The binder covered a largely helical surface of phosphomevalonate dehydratase from Nitrososphaerota, where tyrosines and aliphatic side chains lay beside polar loops and a strand near the N-terminus. All structures and binding outcomes here were computed, and none was measured.

Target sequence: MNVKIIVRGKTKGTLLVSKNPINFLGGIDKKTGLVRDKNHDLFGKNLANKVLVFPFGVGSSVGAYTIYSLKYNKCAPLAMICLKADITTASGCAISNIPLVVAQKQDYESLRDGQQVSLDAVSGKLL

Starting minibinder, 64 residues: MTKEQLIALAQGKGPGPNDPEVRKDFDPEFIKKFHKDQKKKLKELLKEFSEEDFDIEEFKKYLN

The predicted pose of the binder on its target:
Amino acid sequence: MNVKIIVRGKTKGTLLVSKNPINFLGGIDKKTGLVRDKNHDLFGKNLANKVLVFPFGVGSSVGAYTIYSLKYNKCAPLAMICLKADITTASGCAISNIPLVVAQKQDYESLRDGQQVSLDAVSGKLL
Amino acid sequence: MTKEQLIALAQGKGPGPNDPEVRKDFDPEFIKKFHKDQKKKLKELLKEFSEEDFDIEEFKKYLN
Repeated sequence: MNVKIIVRGKTKGTLLVSKNPINFLGGIDKKTGLVRDKNHDLFGKNLANKVLVFPFGVGSSVGAYTIYSLKYNKCAPLAMICLKADITTASGCAISNIPLVVAQKQDYESLRDGQQVSLDAVSGKLL
Repeated sequence: MTKEQLIALAQGKGPGPNDPEVRKDFDPEFIKKFHKDQKKKLKELLKEFSEEDFDIEEFKKYLN
């Protein structure tokens, strides 16, 4: 499938798929990558070394510091795939060198949790 | 990254290093490193755009 490149990079990994927006500041443990929001569909999961799929980020712009903290602590996602690149997510990923792309809605809805993918955010391809 | 997202990154660098909301969750050295890396990324991305794409002198004001 074709994707819109927001932050360049290449990676391969397992999809971790959420149907809900992510509040990085409020919902994620910045030192471990654990999802702490009990009301989120990823509650109890860990973002570390996954290709994270979620519609968009919500909450404070301080969430960009959380994304940077995840990278600093070596527990960040390998990449992110979104429906919309909100400013907080885009800023955090750019600063942290985490590949970020936007998928068309139909293609986004075809992504399955646990799927193995190859993301080329230089050519704009997801396989 | 689009030109609009690059400008938003520069303008939306988030709260400054003295902001109480940031200092609540992050220590000062970490905050300084974040802003150092943000400036570095902005300079890298600026090299990918020509002067015809936007006013480089106006944009440089966000790097200081």

Each mutant was built from the baseline, the best design up to that point, and its replacements were carried forward only if predicted binding improved. Replaced positions always belong to the binder.

## Mutant 1: positions 33 and 35

Replacing K to Y at position 33 and H to Y at position 35 greatly reduced predicted binding. From the binder's third helix, K33 had lain against target Y68 and Y72, while H35 had hydrogen-bonded to target Y65. The mutant could not be placed reliably; larger rings may have crowded these tyrosines.

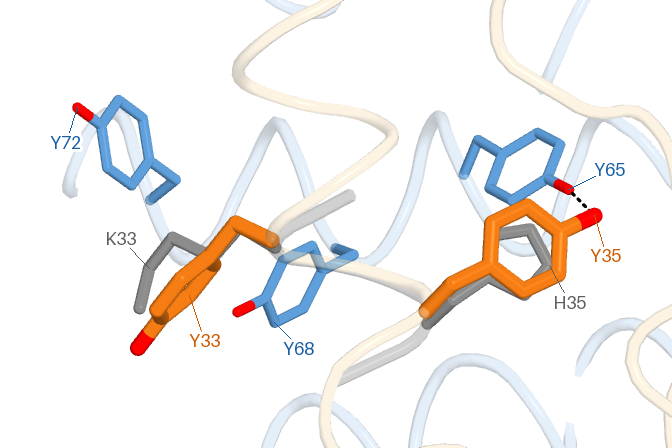
Tyrosines at positions 33 and 35 near target Y65, Y68 and Y72, with old side chains gray, new ones orange and target residues blue. Only one of the repeated predictions is pictured each time, with dashes for its possible hydrogen bonds; some don't hold up in repeat predictions, and the text doesn't count them.

## Mutant 2: positions 31, 34, 37 and 38

This mutant combined I to Y at position 31, F to V at 34, D to L at 37 and Q to M at 38. It was predicted to bind much more weakly. These third-helix residues had together covered target A64, Y65, Y68 and I95. Leucine could not reproduce D37's hydrogen bond to Y68, but with no dependable pose, the cause remained open.

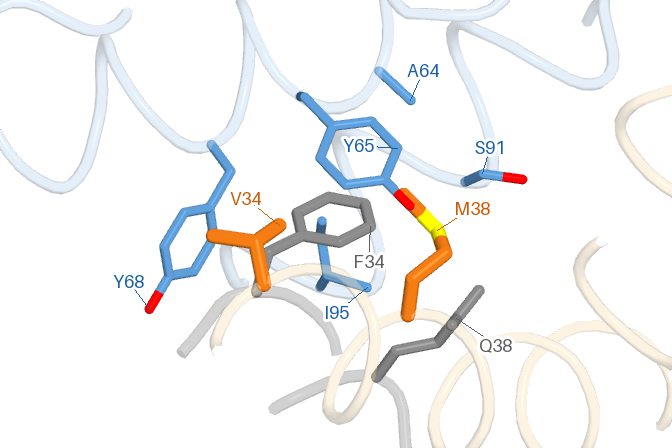
F to V at 34 and Q to M at 38, near target Y65, Y68 and I95.

## Mutant 3: positions 9 and 31

Predicted binding fell sharply with L to Q at position 9 and I to L at 31. In the binder's first helix, L9 had rested on target S91 and I95, while I31 had touched target Y65. Placement became uncertain, perhaps because a polar amide suited the nonpolar I95 poorly, or because position 31 changed shape.

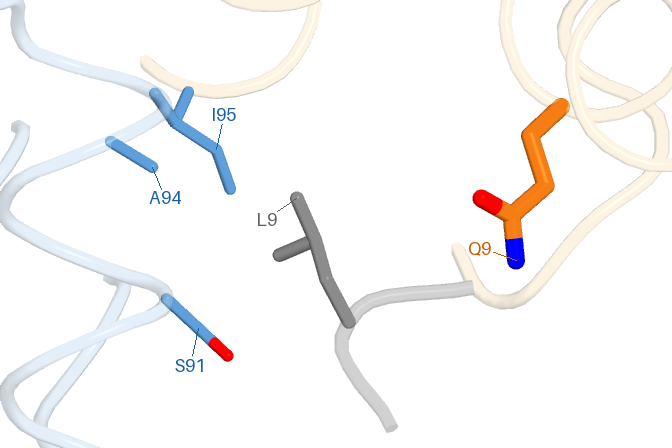
L to Q at 9, overlaid on the earlier pose, near target S91, A94 and I95.

## Mutant 4: positions 1, 35, 41 and 48

With M to I at position 1, H to L at 35, K to L at 41 and E to D at 48, predicted binding was reduced. Binder I1 kept the backbone hydrogen bond to target I6 but lost methionine's packing on I6 and A94. L35 only grazed target Y65, and L41 added packing on target I95 while forfeiting a hydrogen bond to N97. The shorter D48 lost the salt bridge to target R8. The extra nonpolar contact apparently did not offset these losses.

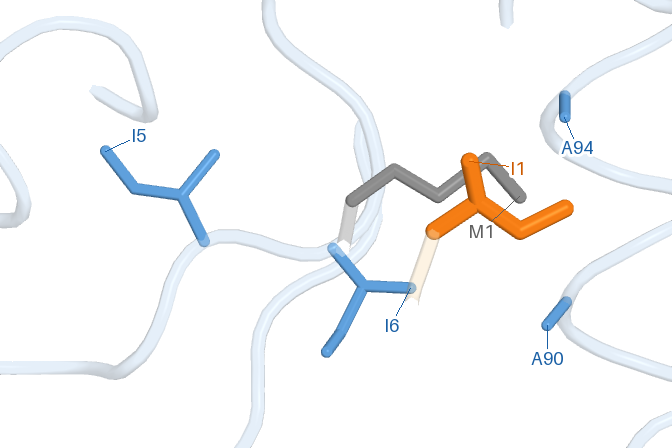
M to I at 1, near target I6, A90 and A94.

## Mutant 5: positions 34 and 38

The pair F to M at position 34 and Q to M at 38 was predicted to weaken binding severely. Binder F34 had nestled among target A64, Y65, Y68 and I95, with Q38 also against I95. Flexible methionines may have fitted this patch less well, although the model offered no trustworthy arrangement to inspect.

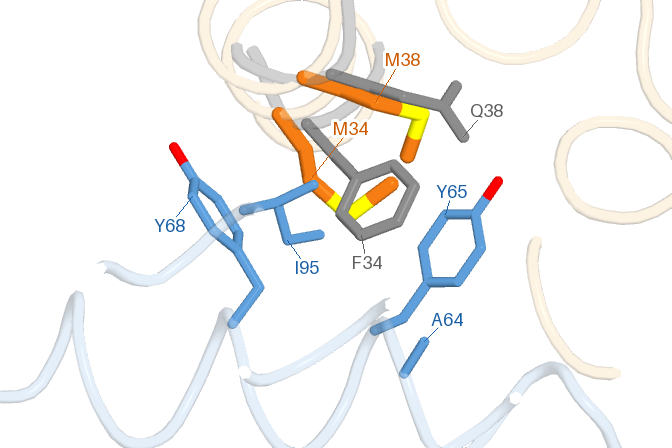
Methionines at 34 and 38, near target A64, Y65, Y68 and I95.

## Mutant 6: positions 30 and 35

A large reduction in predicted binding followed F to N at position 30 and H to Y at 35. In the third helix, F30 had spanned target Y68, S69 and Y72. Asparagine offered little nonpolar surface for those rings, and the histidine that bonded to target Y65 was gone too. Either change could explain the poorly defined complex.

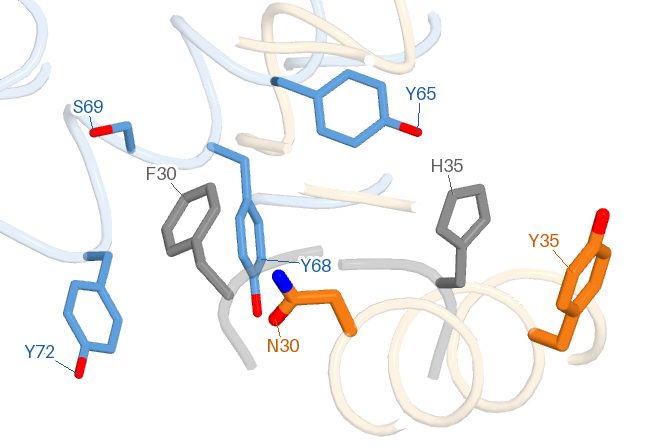
F to N at 30 and H to Y at 35, overlaid on the earlier pose, near target Y65, Y68 and Y72.

## Mutant 7: positions 21 and 26

Carrying E to Q at position 21 and F to L at 26, the binder was predicted to bind far more weakly. Its second-helix E21 had hydrogen-bonded to target S60, and F26, in the following loop, had packed against target K30, V62 and Y65. No firm placement emerged. A weaker acceptor and a missing ring were both plausible causes.

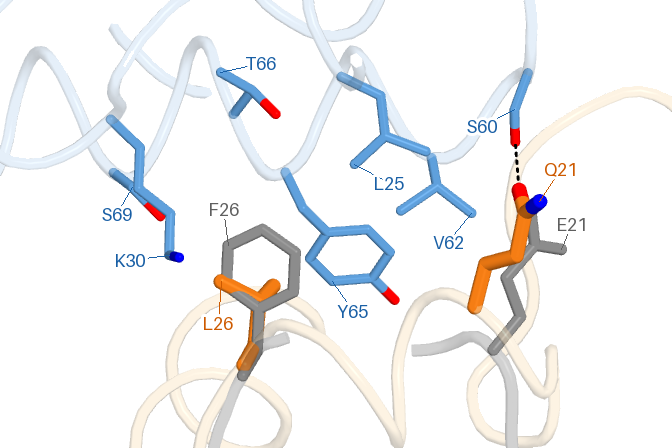
E to Q at 21 and F to L at 26, near target K30, S60, V62 and Y65.

## Mutant 8: positions 38 and 48

After Q to K at position 38 and E to N at 48, predicted binding was essentially unchanged, and the baseline stood. Binder K38 still lay against target I95, presumably through its methylene groups. N48 lost the salt bridge to target R8, which therefore seemed dispensable, although binder M1 also gained contact with target A90.

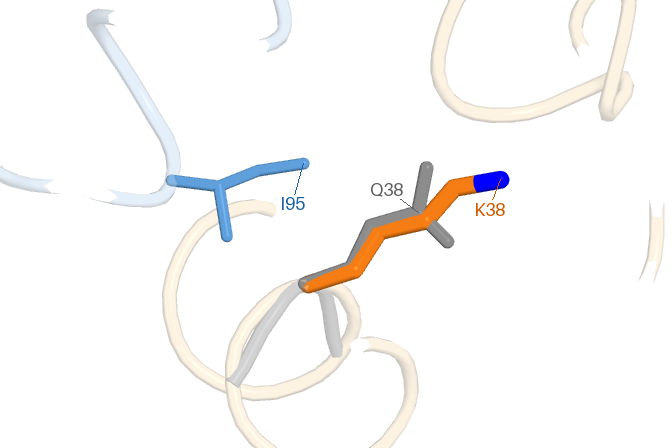
Q to K at 38, beside target I95.

## Mutant 9: positions 25 and 34

Predicted binding was greatly reduced by D to I at position 25 and F to I at 34. Second-helix D25 had made a backbone hydrogen bond with target K30. Isoleucine may have disturbed that helix or fitted poorly between target Y65 and Y68 at position 34; the uncertain pose could not distinguish these possibilities.

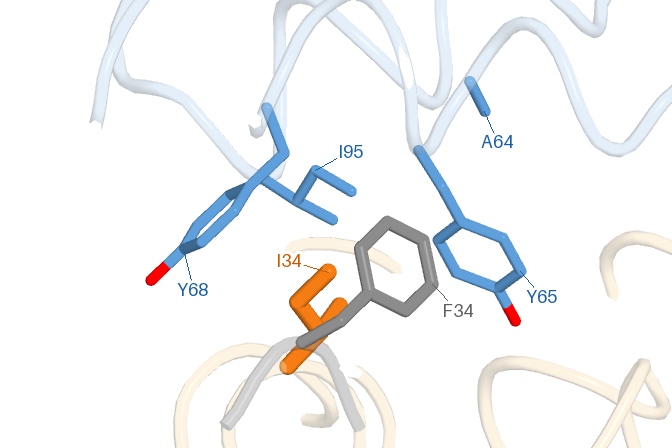
F to I at 34, near target A64, Y65, Y68 and I95.

## Mutant 10: positions 33 and 34

Together, K to M at position 33 and F to L at 34 gave much weaker predicted binding. Both original residues had pressed against target Y68. Removing a charge and a ring from adjacent positions may have unsettled that contact, but no credible complex was obtained.

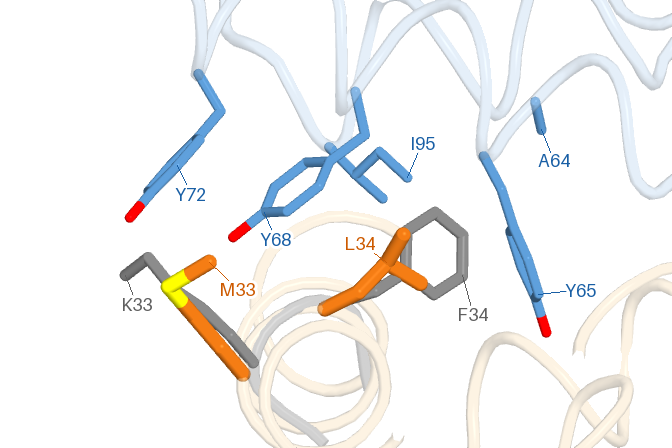
K to M at 33 and F to L at 34, near target Y65, Y68 and Y72.

## Mutant 11: positions 2 and 11

With T to P at position 2 and Q to K at 11, predicted binding improved, and this mutant became the baseline. The new residues barely reached the target: P2, in the N-terminal loop, brushed R8, where threonine had brushed K4, and first-helix K11 now grazed I87.

The larger changes lay nearby. Binder Q5 took over from M1 the backbone hydrogen bond to target I6, and binder E4 packed against target K4 and I6. Binder A8 and L9 lost contact with target I87 and S91, respectively. The N-terminus seemed to have found a better register along the target strand, though neither replacement could be credited alone.

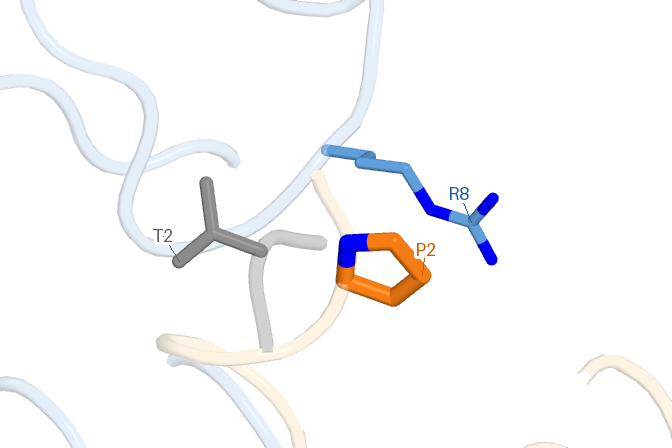
T to P at 2, near target R8, with the old binder overlaid on the new pose.

## Mutant 12: positions 12, 30, 31 and 33

The replacements G to K at position 12, F to L at 30, I to L at 31 and K to R at 33 sharply reduced predicted binding. Binder G12, in a loop, had made a backbone hydrogen bond with target S91, possibly in a conformation that favored glycine. The other residues had faced the target's tyrosines. The pose was too uncertain to apportion the loss.

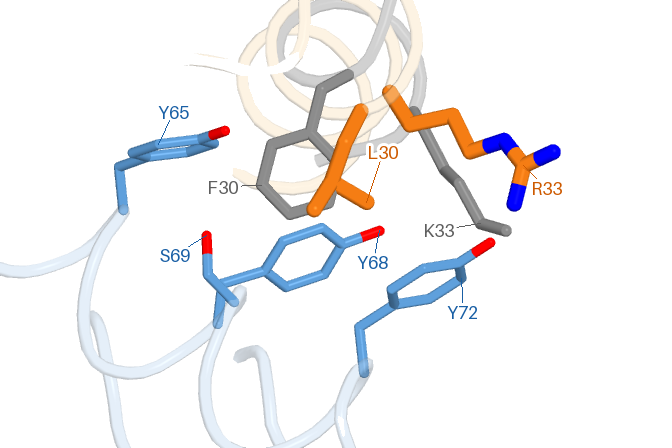
F to L at 30 and K to R at 33, near target Y68, S69 and Y72.

## Mutant 13: positions 22 and 34

A binder with V to T at position 22 and F to E at 34 was predicted to bind much more weakly. Both original side chains had packed on target Y65, V22 from the second helix. Burying a hydroxyl and a carboxylate there would probably be costly, consistent with the lack of a settled pose.

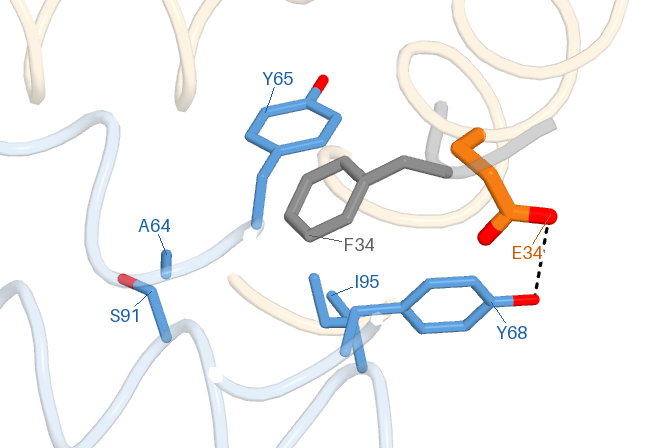
F to E at 34, near target A64, Y65, Y68 and I95.

## Mutant 14: positions 15 and 30

Predicted binding dropped steeply with P to V at position 15 and F to E at 30. The binder's loop residue P15 had rested on target S61 and V62, its backbone hydrogen-bonded to Y65. Valine may have loosened this loop, while glutamate placed charge against target Y68 and Y72. The binder's position was left unresolved.

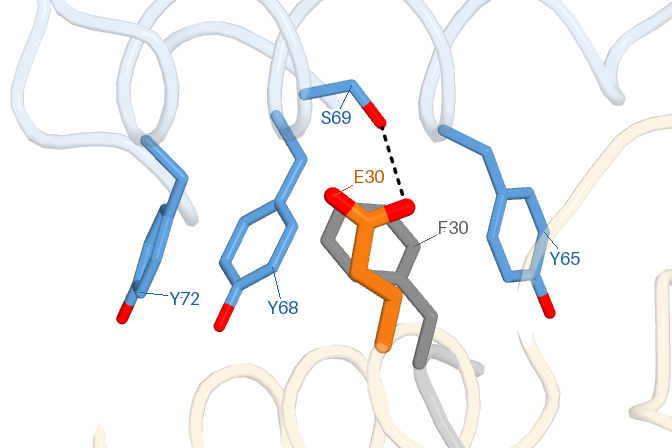
F to E at 30, near target Y68, S69 and Y72.

## Mutant 15: positions 13, 15, 26 and 37

Combining K to M at position 13, P to Q at 15, F to Y at 26 and D to Q at 37 greatly reduced predicted binding. M13 lost lysine's slight contact with target S91, and Q15 kept target S61 but lost V62 and the bond to Y65. Binder Y26 formed hydrogen bonds to target T66 but left V62. Q37 exchanged the hydrogen bond to target Y68 for one to the I95 backbone, and binder G12 lost its bond to target S91. The new polar contacts seemingly could not compensate for the weakened hold of the loops.

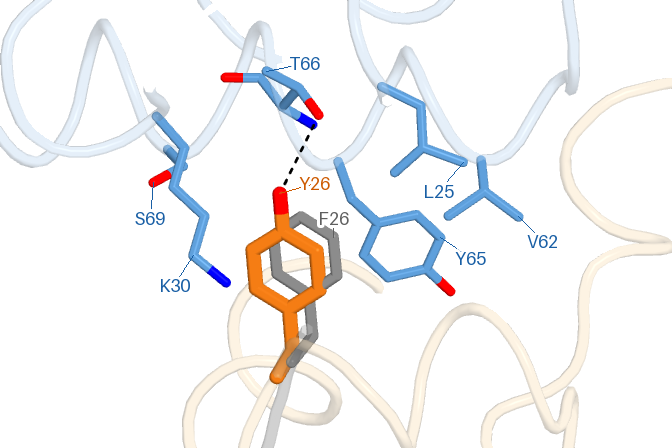
F to Y at 26, near target K30, V62, Y65 and T66.

## Mutant 16: positions 26 and 30

Far weaker binding was predicted for F to L at position 26 with F to S at 30. The two binder rings had covered a stretch of target helix from V62 to Y72. Their smaller substitutes probably left too little nonpolar contact, and the mutant had no well-defined placement.

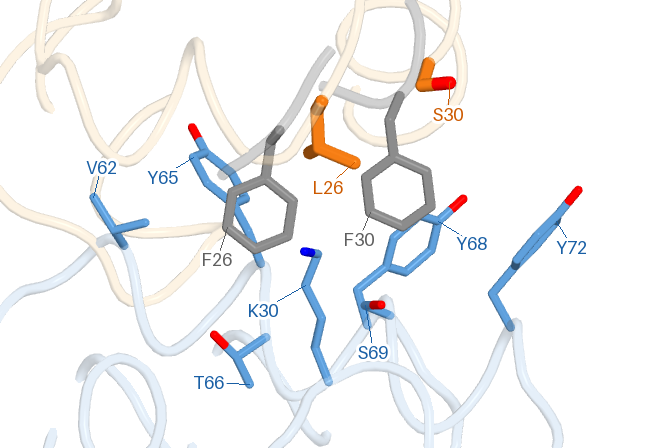
F to L at 26 and F to S at 30, overlaid on the earlier pose, near target V62, Y65, Y68 and Y72.

## Mutant 17: positions 14, 25, 30 and 38

Predicted binding stayed about the same with G to L at position 14, D to N at 25, F to L at 30 and Q to R at 38, so none was retained. In the loop, L14 traded glycine's backbone hydrogen bond to target Y65 for packing on S91. Binder N25 preserved the backbone bond to target K30, and R38 still met target I95. L30 reached target Y68, S69 and Y72 as phenylalanine had, suggesting that a sizable nonpolar side chain sufficed there.

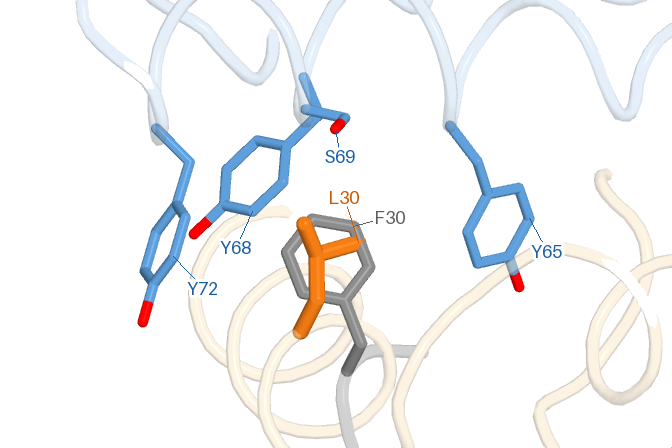
F to L at 30, near target Y68, S69 and Y72.

## Mutant 18: positions 14, 34, 38 and 54

The mutant with G to P at position 14, F to V at 34, Q to R at 38 and F to V at 54 was predicted to bind more tightly and became the baseline. Binder P14 gave up glycine's bond to target Y65 but packed against A64, Y65 and I95. The smaller V34 withdrew from target A64 while keeping Y65, Y68 and I95. R38 stayed on I95, and position 54 remained outside the interface.

Proline may have stiffened the loop and filled space vacated by phenylalanine. Such cooperation would fit the different outcome of V34 in mutant 2, which kept G14, but no replacement was tested alone.

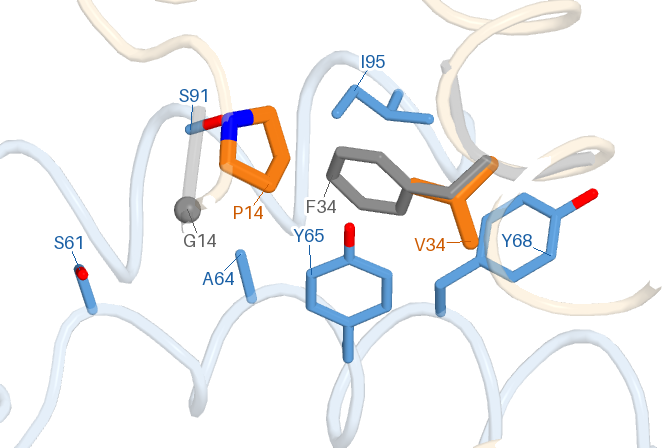
G to P at 14 and F to V at 34, near target A64, Y65, Y68 and I95.

## Mutant 19: positions 38 and 45

Introducing R to F at position 38 and L to F at 45 strongly reduced predicted binding. Both third-helix positions kept their partners, with F38 against target I95 and F45 just brushing target R8. Binder P14 lost target A64, while P15 gained packing on Y65. These small shifts did not explain so large a loss.

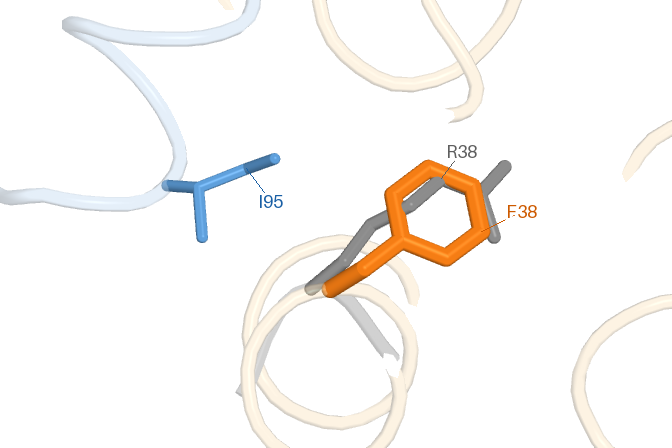
R to F at 38, beside target I95.

## What the predictions favored

Mutant 18 was the best design overall, with a confidently modelled interface and far tighter predicted binding than the start. It carried P2, K11, P14, V34, R38 and V54.

Final sequence: MPKEQLIALAKGKPPGPNDPEVRKDFDPEFIKKVHKDRKKKLKELLKEFSEEDVDIEEFKKYLN

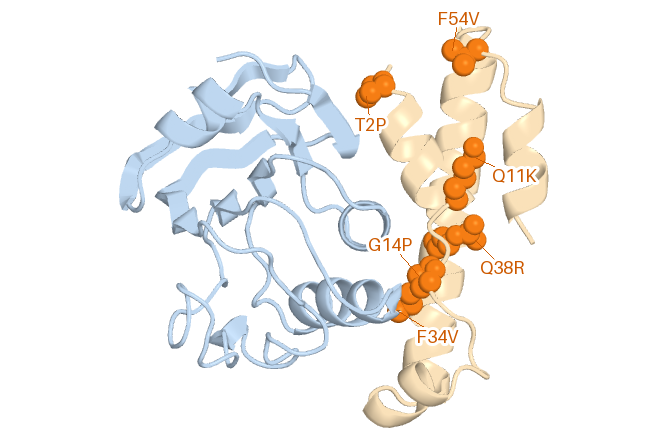
The final complex, with the target pale blue, the binder pale orange and side chains differing from the start as orange spheres.

The predictions favored nonpolar cover over target V62, Y65, Y68, Y72 and I95. The binder supplied it through L9, prolines at 14 and 15, V22, F26, I31, phenylalanine or leucine at 30, and either F34 or the smaller V34 alongside P14. Position 38 accepted long polar side chains (Q, K or R) against target I95.

Around this core, the favored design kept hydrogen bonds from binder E21, H35 and D37 to target S60, Y65 and Y68, with K33 lying along Y68 and Y72. Backbone bonds from binder Q5 and G12 held target I6 and S91, whereas the salt bridge from binder E48 appeared optional.

The predictions disfavored mutants with polar or charged residues at 9, 22, 30 or 34, with M or F at 38, or with replacements at 15, 26, 31, 33, 35 or 37. Because replacements always came in combination, these cautions remained inferences rather than proven requirements of any single position.